# Changing an antibody against a HicA family toxin, residue by residue

The target is a HicA family addiction module toxin from Chloroflexota, or possibly one domain of it.

Target sequence: MTISGRELMKLLEADGWTREGRWTHGVFYHKHFPGERRPRSTVVPDKSSALPRSTLGAILSAKQTGLGSKWLRDLMNS

Starting antibody Fv, with the heavy and light chains each numbered sequentially: VH: QVQLQESGPGLVAPSQSLSITCTVSGFSLLQYFVNWVRQPPGKGLEWLGMIFFDDNTMYNSALKSRLSISKDNSKSQVFLKMNSLHTDDTARYYCARLEGGRLDYWGQGTTLTVSS VL: DIVLTQSPASLSASVGETVTITCRASGNIDDELAWYQQKQGKSPQLLVYSASNLADGVPSRFSGSGSGTQYSLKINSLQPEDFGSYYCQHGYQYPLTFGGGTKLEIK

Folding the sequences together gives this model.
Amino acid sequence: MTISGRELMKLLEADGWTREGRWTHGVFYHKHFPGERRPRSTVVPDKSSALPRSTLGAILSAKQTGLGSKWLRDLMNS
Amino acid sequence: QVQLQESGPGLVAPSQSLSITCTVSGFSLLQYFVNWVRQPPGKGLEWLGMIFFDDNTMYNSALKSRLSISKDNSKSQVFLKMNSLHTDDTARYYCARLEGGRLDYWGQGTTLTVSS
Amino acid sequence: DIVLTQSPASLSASVGETVTITCRASGNIDDELAWYQQKQGKSPQLLVYSASNLADGVPSRFSGSGSGTQYSLKINSLQPEDFGSYYCQHGYQYPLTFGGGTKLEIK
Repeated sequence: MTISGRELMKLLEADGWTREGRWTHGVFYHKHFPGERRPRSTVVPDKSSALPRSTLGAILSAKQTGLGSKWLRDLMNS
Repeated sequence: QVQLQESGPGLVAPSQSLSITCTVSGFSLLQYFVNWVRQPPGKGLEWLGMIFFDDNTMYNSALKSRLSISKDNSKSQVFLKMNSLHTDDTARYYCARLEGGRLDYWGQGTTLTVSS
Repeated sequence: DIVLTQSPASLSASVGETVTITCRASGNIDDELAWYQQKQGKSPQLLVYSASNLADGVPSRFSGSGSGTQYSLKINSLQPEDFGSYYCQHGYQYPLTFGGGTKLEIK
């Protein structure tokens, strides 16, 4: 499963994530989730080339967005 | 209702330090970013810095050596400290909430005058 | 740092006129531009965000437009309550910066 940072940024924005400026390694996103003390957040490299697998995995992980690979797979197959 | 209110010393002598408190209500400092902005009399707006929900900070680079922003989440307070004051630091100081690159709610501001 | 250049610095207009204020960025800000109104003695208030979205409660006679490095605020059918200062601000990267402001006076 291959996706660029720019493509992922569009999917995050469509999923209601808030862009909060450019940081050293990409664009900062956050989203409030019911019952959670802090917003979830991630930084996405703003590049047209494919994200490295480890970078994509970290962004989708429970430590960051918590969206998981299924969320992305379902959007890319729709 | 979302509210922010600044409180500070009003008048301070040159070379001394400023401490301003922003008290917020209607939202959690664990959920939102608070920014500091100042406005010298008759002049424009200058961003000073902000504090993240995880206590990390960013500062205006021209002022970074003199600025410190901190918060107390349980008291709903954000603190601005500025050292080595000059008369050019005379301004109205605002705190404001950041959301999506915009400052959607502002305090009334508090005036600091730096004069001997 | 991204510099925002606002023009004009001051403007006089009559009630009922249409006015346009411009904001030029020193680099692309990808529509991450906000406009604020500041009435004398008051705090700034958000008018427009993301270049073209009106904030809640802002009259439809206000509109924002632009892209890339060039942005505008338009006020149709100017009302007496519209006089004051207007500032643009970008949220594209840090530091956040403001334009120099435009003072709008009623003739």

Every structure and binding outcome here is a prediction from modeled complexes, not a measurement.

## Heavy G100A

Problem: Heavy G100, in CDR-H3, hydrogen-bonds through its backbone to the target's E20. Is G100A a change I'd regret ordering?

Solution: Probably; predicted binding gets much worse. Alanine keeps the bond to E20, and heavy F53 gains contact with the target's H30. However, heavy Q31 loses its hydrogen bonds to the target backbone at E36 and R37, and heavy Y32 leaves the target's H32. The added methyl group may shift how the antibody sits. The starting design remains the running best.

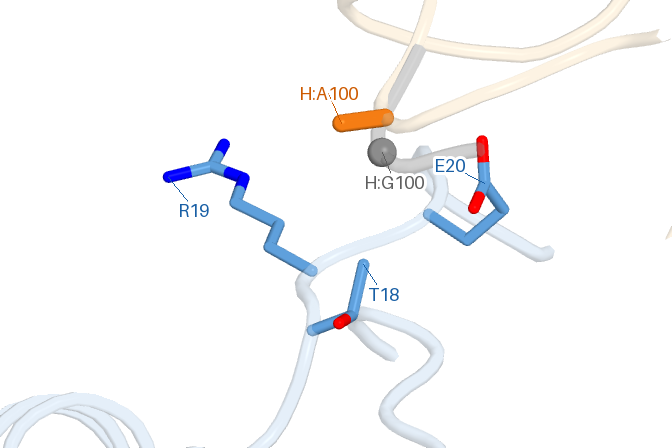
Heavy G100A near the target's T18, R19 and E20, with the old side chain gray, the new one orange and target residues blue. Only one of the repeated predictions is pictured each time, with dashes for its possible hydrogen bonds; a bond that most other predictions lack is treated as absent in the text.

## Heavy E99F

Problem: Heavy E99, also in CDR-H3, holds its negative charge close to the target's E20. Could E99F weaken the interaction?

Solution: Unlikely; it should strengthen it. Phenylalanine rests against the target's T18 and H30, both on strands. The change probably helps by removing repulsion between acids while adding a ring that covers target surface. This variant becomes the running best, and heavy F99 is carried forward.

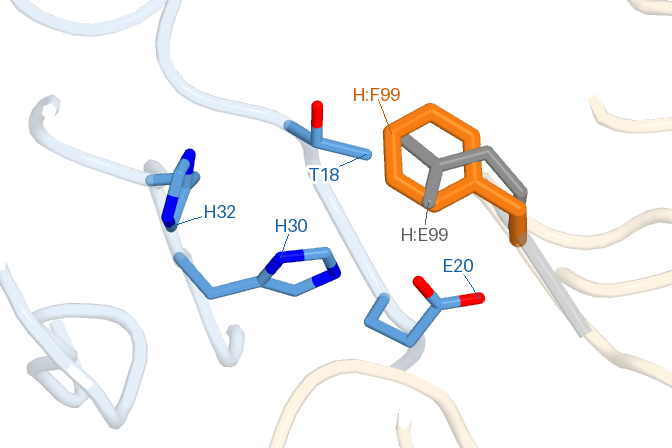
Heavy E99F with the target's T18, E20, H30 and H32.

## Light Y92L

Problem: Light Y92, in CDR-L3, lies against the target's R22 and hydrogen-bonds to it, both backbone to backbone and through a further link. How is binding affected by Y92L?

Solution: It isn't, really, according to the prediction. Leucine keeps only the bond between backbones. That suggests the main chain matters more here than the tyrosine ring, or that leucine compensates in a way the contacts don't show. The running best keeps Y92.

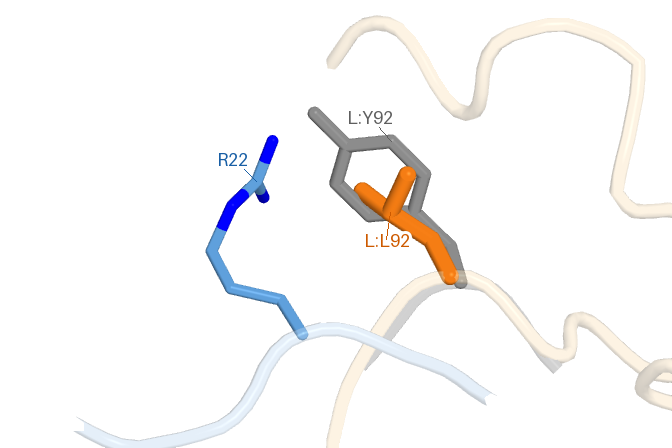
Light Y92L beside the target's R22.

## Heavy F99N

Problem: Heavy F99 covers the target's T18 and H30. Is the F99N variant best classed as affinity-enhancing, affinity-reducing or neutral?

Solution: Affinity-reducing, in the model. Asparagine only grazes the target's T18 and E20, and the contact with H30 is gone. Since asparagine is uncharged too, the benefit of phenylalanine seems to go beyond removing an acid: its broad, nonpolar face probably counts as well. F99 stays.

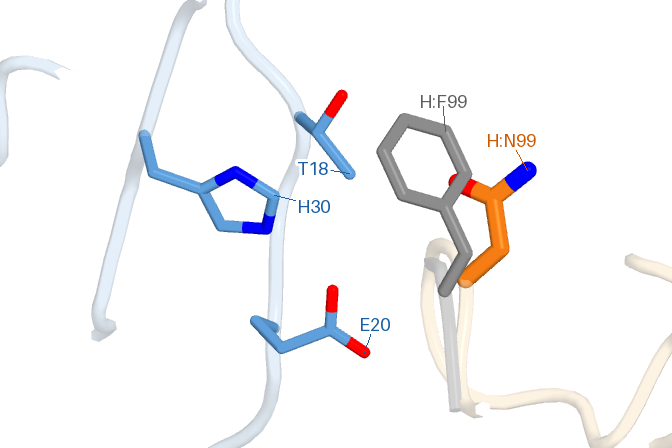
Heavy F99N with the target's T18, E20 and H30.

## Heavy F53E

Problem: Heavy F53, in CDR-H2, nestles against the target's F28, H30 and P39, while its backbone hydrogen-bonds to R38. How does F53E compare with the running best?

Solution: It is predicted to underperform by a wide margin. The model cannot place this variant on the target with confidence, so there are no new contacts to interpret. A likely explanation is that a patch made of rings suits an aromatic partner, whereas glutamate would have to shed water for little in return. F53 is kept.

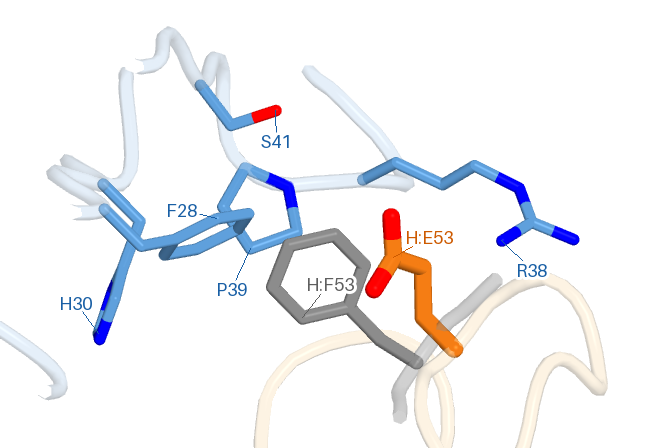
Heavy F53E, laid onto the earlier design's pose, with the target's F28, H30, R38, P39 and S41.

## Heavy L98D

Problem: Heavy L98, in CDR-H3, leans on the target's E20. Would I regret ordering L98D?

Solution: Probably; binding is expected to get much worse. Here too, no reliable binding arrangement emerges. Aspartate would replace a nonpolar contact with a negative charge near E20, so repulsion and poorer packing are both plausible causes. The running best is unchanged.

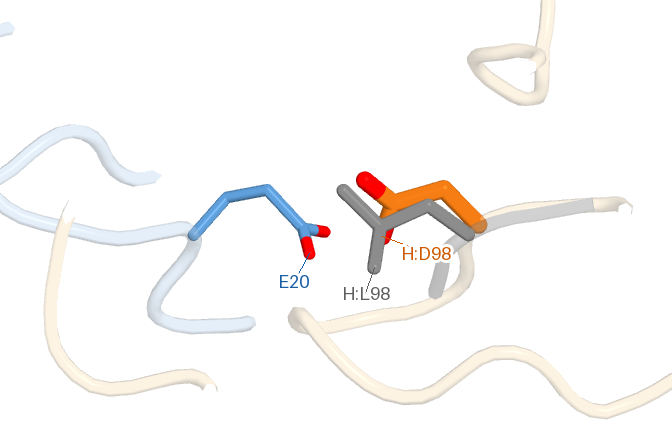
Heavy L98D, laid onto the earlier design's pose, beside the target's E20.

## Heavy L98F

Problem: The same leucine, which touches the target's E20, now gives way to a larger aromatic residue. Could heavy L98F weaken the interaction?

Solution: Yes, it likely weakens it a great deal. Phenylalanine still touches E20, so the contacts alone don't explain the drop. Being nonpolar is apparently not enough, and a wide, rigid ring may fit this space poorly. L98 stays.

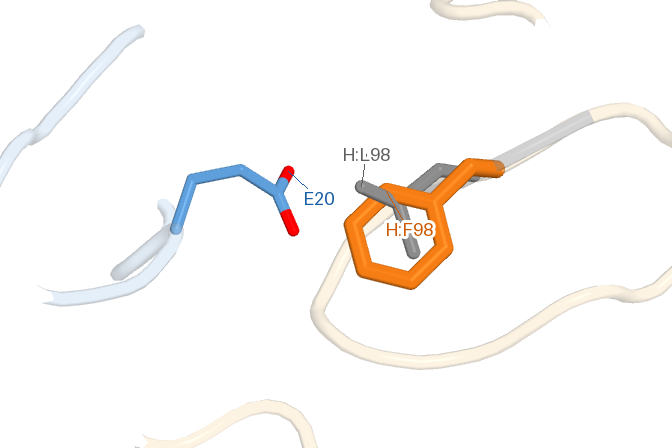
Heavy L98F beside the target's E20.

## Heavy L98M

Problem: Methionine is close in size to the leucine that meets the target's E20, but it is unbranched and more flexible. What does heavy L98M do to binding?

Solution: It lowers predicted binding, though less than aspartate or phenylalanine does. Contact with E20 persists, again leaving the cause unclear. Together, the three substitutions suggest that this position favors leucine's compact, branched, nonpolar shape. The running best retains it.

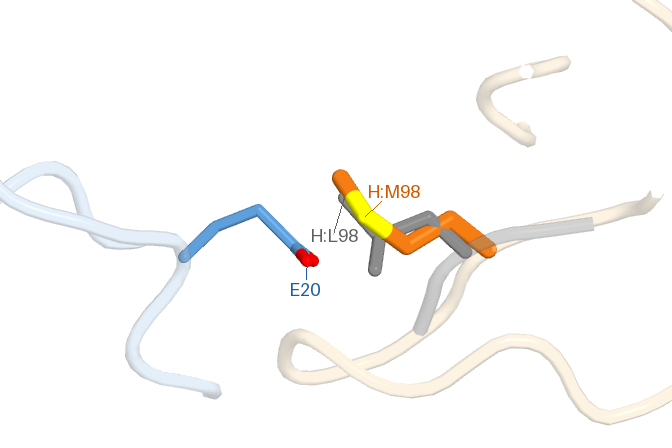
Heavy L98M beside the target's E20.

## Heavy F99D

Problem: Heavy F99, which sits against the target's T18 and H30, becomes aspartate. Is F99D affinity-enhancing, affinity-reducing or neutral?

Solution: It is predicted to be strongly affinity-reducing. The ring's contacts disappear, and a negative charge is once more close to the target's E20. Asparagine is nearly the same shape and costs less, which points to charge as an extra penalty on top of the lost packing. F99 remains.

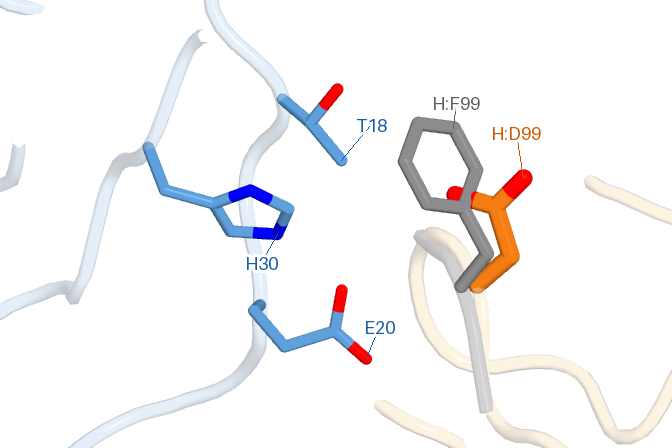
Heavy F99D with the target's T18, E20 and H30.

## Heavy G101H

Problem: Heavy G101, in CDR-H3, offers a backbone hydrogen bond to the target's E20. How does G101H measure up against the running best?

Solution: It probably underperforms. The backbone bond survives, but light Y94 loses contact with the target's W23. As at heavy 100, giving the glycine a side chain preserves the local bond while a contact elsewhere slips, perhaps because the loop or the whole antibody must move to make room. G101 is kept.

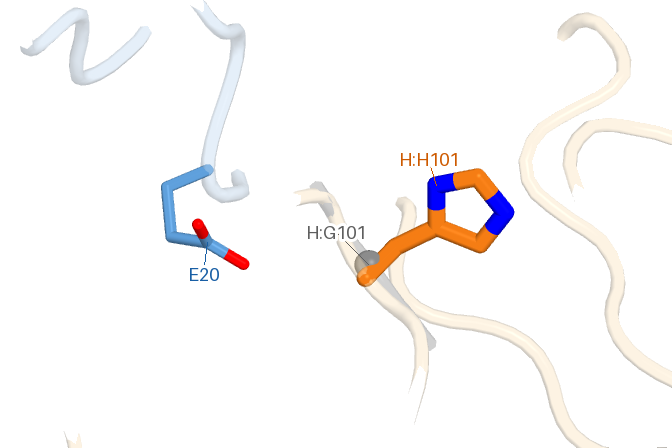
Heavy G101H beside the target's E20.

## Light Q93Y

Problem: Light Q93, in CDR-L3, just brushes the target's R22. Is Q93Y an order I'd come to regret?

Solution: Probably; modeled binding gets worse. Tyrosine does make fuller contact with R22, and aromatic rings often pair well with arginine, so the contacts don't account for this result. An added contact is no guarantee of a better design. The running best keeps Q93.

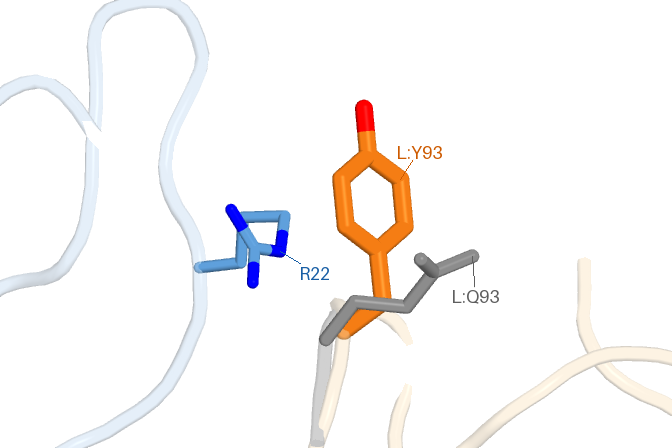
Light Q93Y beside the target's R22.

## Heavy Q31L

Problem: Heavy Q31, in CDR-H1, touches the target's H32 and P39 and hydrogen-bonds to the backbone of R37, all in target loops. Could Q31L weaken the interaction?

Solution: Unlikely; predicted binding stays similar. Leucine maintains the contacts with H32 and P39 but gives up the hydrogen bond. That bond may be worth little, since water can make a similar one, or nonpolar contact may offset its loss. With no clear gain, Q31 stays.

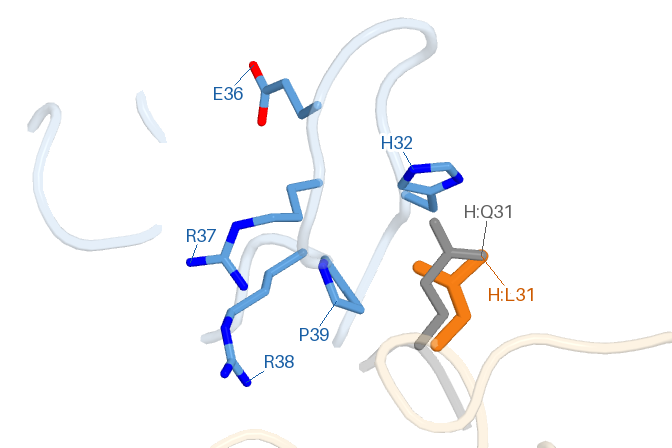
Heavy Q31L with the target's H32, E36, R37, R38 and P39.

## Heavy F33Y

Problem: Heavy F33, in CDR-H1, sits against the target's E20, F28 and H30. How does binding respond to F33Y, which adds a hydroxyl group?

Solution: Negatively, by prediction. Tyrosine touches the same target residues, but heavy F53 loses contact with the target's F28, and light Y94 with W23. The hydroxyl may crowd a closely fitted part of the interface and nudge other rings off their partners. F33 is retained.

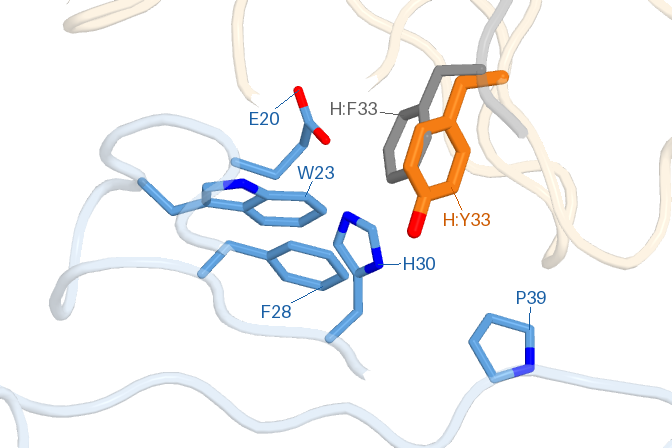
Heavy F33Y with the target's E20, W23, F28, H30 and P39.

## Light G91D

Problem: Light G91, in CDR-L3, makes only glancing contact with the target's G21. Would you class G91D as affinity-enhancing, affinity-reducing or neutral?

Solution: Affinity-reducing, with a large predicted loss. The aspartate lands near the target's E20, so the light chain now seems to meet the same repulsion as acids at heavy 99. Losing glycine's small size or flexibility could also contribute. G91 stays.

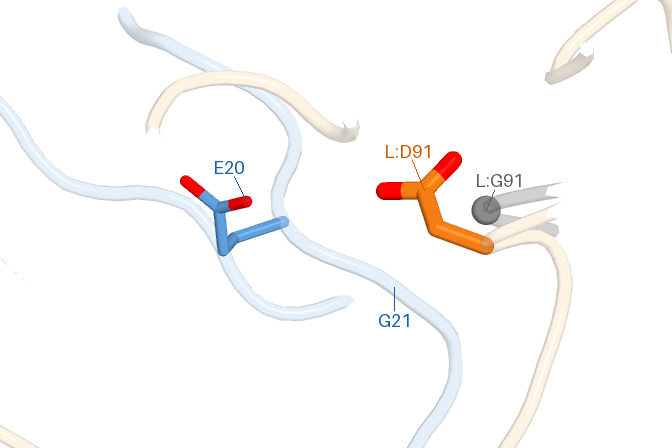
Light G91D with the target's E20 and G21.

## Heavy F52T

Problem: Heavy F52, in CDR-H2, rests against the target's W23. How does F52T fare against the running best?

Solution: It is predicted to outperform it by a wide margin. Threonine still touches W23, and heavy F33 and M50 now reach that tryptophan too. Heavy D54 also gains a salt bridge with the target's R38. The bulky phenylalanine may have been holding the surfaces apart, with the smaller threonine letting its neighbors close in. This variant becomes the running best.

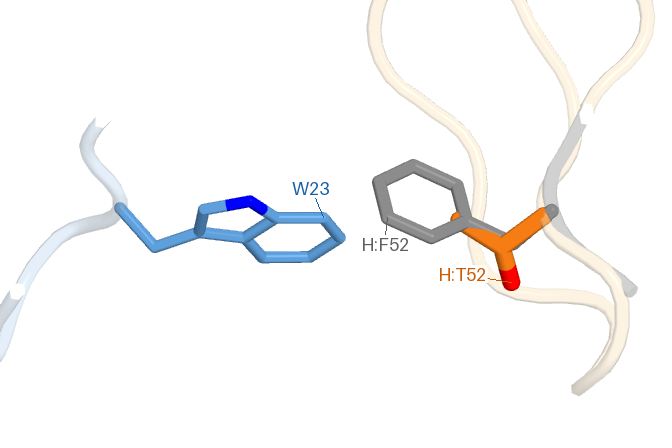
Heavy F52T beside the target's W23.

## The final design

The best design overall carries heavy E99F and heavy F52T, with the light chain unchanged. It is predicted to bind far better than the starting antibody, and its interface is modeled with confidence.

Final sequences: VH: QVQLQESGPGLVAPSQSLSITCTVSGFSLLQYFVNWVRQPPGKGLEWLGMITFDDNTMYNSALKSRLSISKDNSKSQVFLKMNSLHTDDTARYYCARLFGGRLDYWGQGTTLTVSS VL: DIVLTQSPASLSASVGETVTITCRASGNIDDELAWYQQKQGKSPQLLVYSASNLADGVPSRFSGSGSGTQYSLKINSLQPEDFGSYYCQHGYQYPLTFGGGTKLEIK

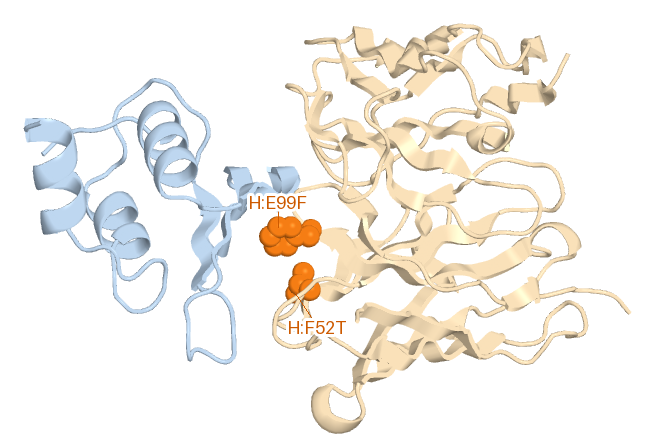
The whole final complex, with the target pale blue, the binder pale orange and the side chains that differ from the start as orange spheres.

## What this target wants from a binder

Around the target's E20, the predictions favor backbone hydrogen bonds and a close, uncharged fit. That means glycine at heavy 100 and 101, leucine at heavy 98 and glycine at light 91. They disfavor acids at heavy 98, heavy 99 and light 91.

On the neighboring surface, they favor phenylalanine: heavy F99 against the target's T18 and H30, heavy F53 against F28, H30 and P39, and heavy F33 against E20, W23 and F28. Beside the target's W23, they prefer a small threonine at heavy 52, which appears to leave room for other residues to gather around the tryptophan.

Acids find modeled partners at the target's arginines, with heavy D54 pairing with R38 and light D30 and E32 with R19, although no variant tests those positions directly. Heavy 31 and light 92 both accept leucine with little predicted effect.

Finally, the predictions argue against adding bulk simply to make more contact. Larger side chains at heavy 33, 98, 100 and 101 and at light 93 all lower expected binding, even though they keep or extend their own contacts with the target.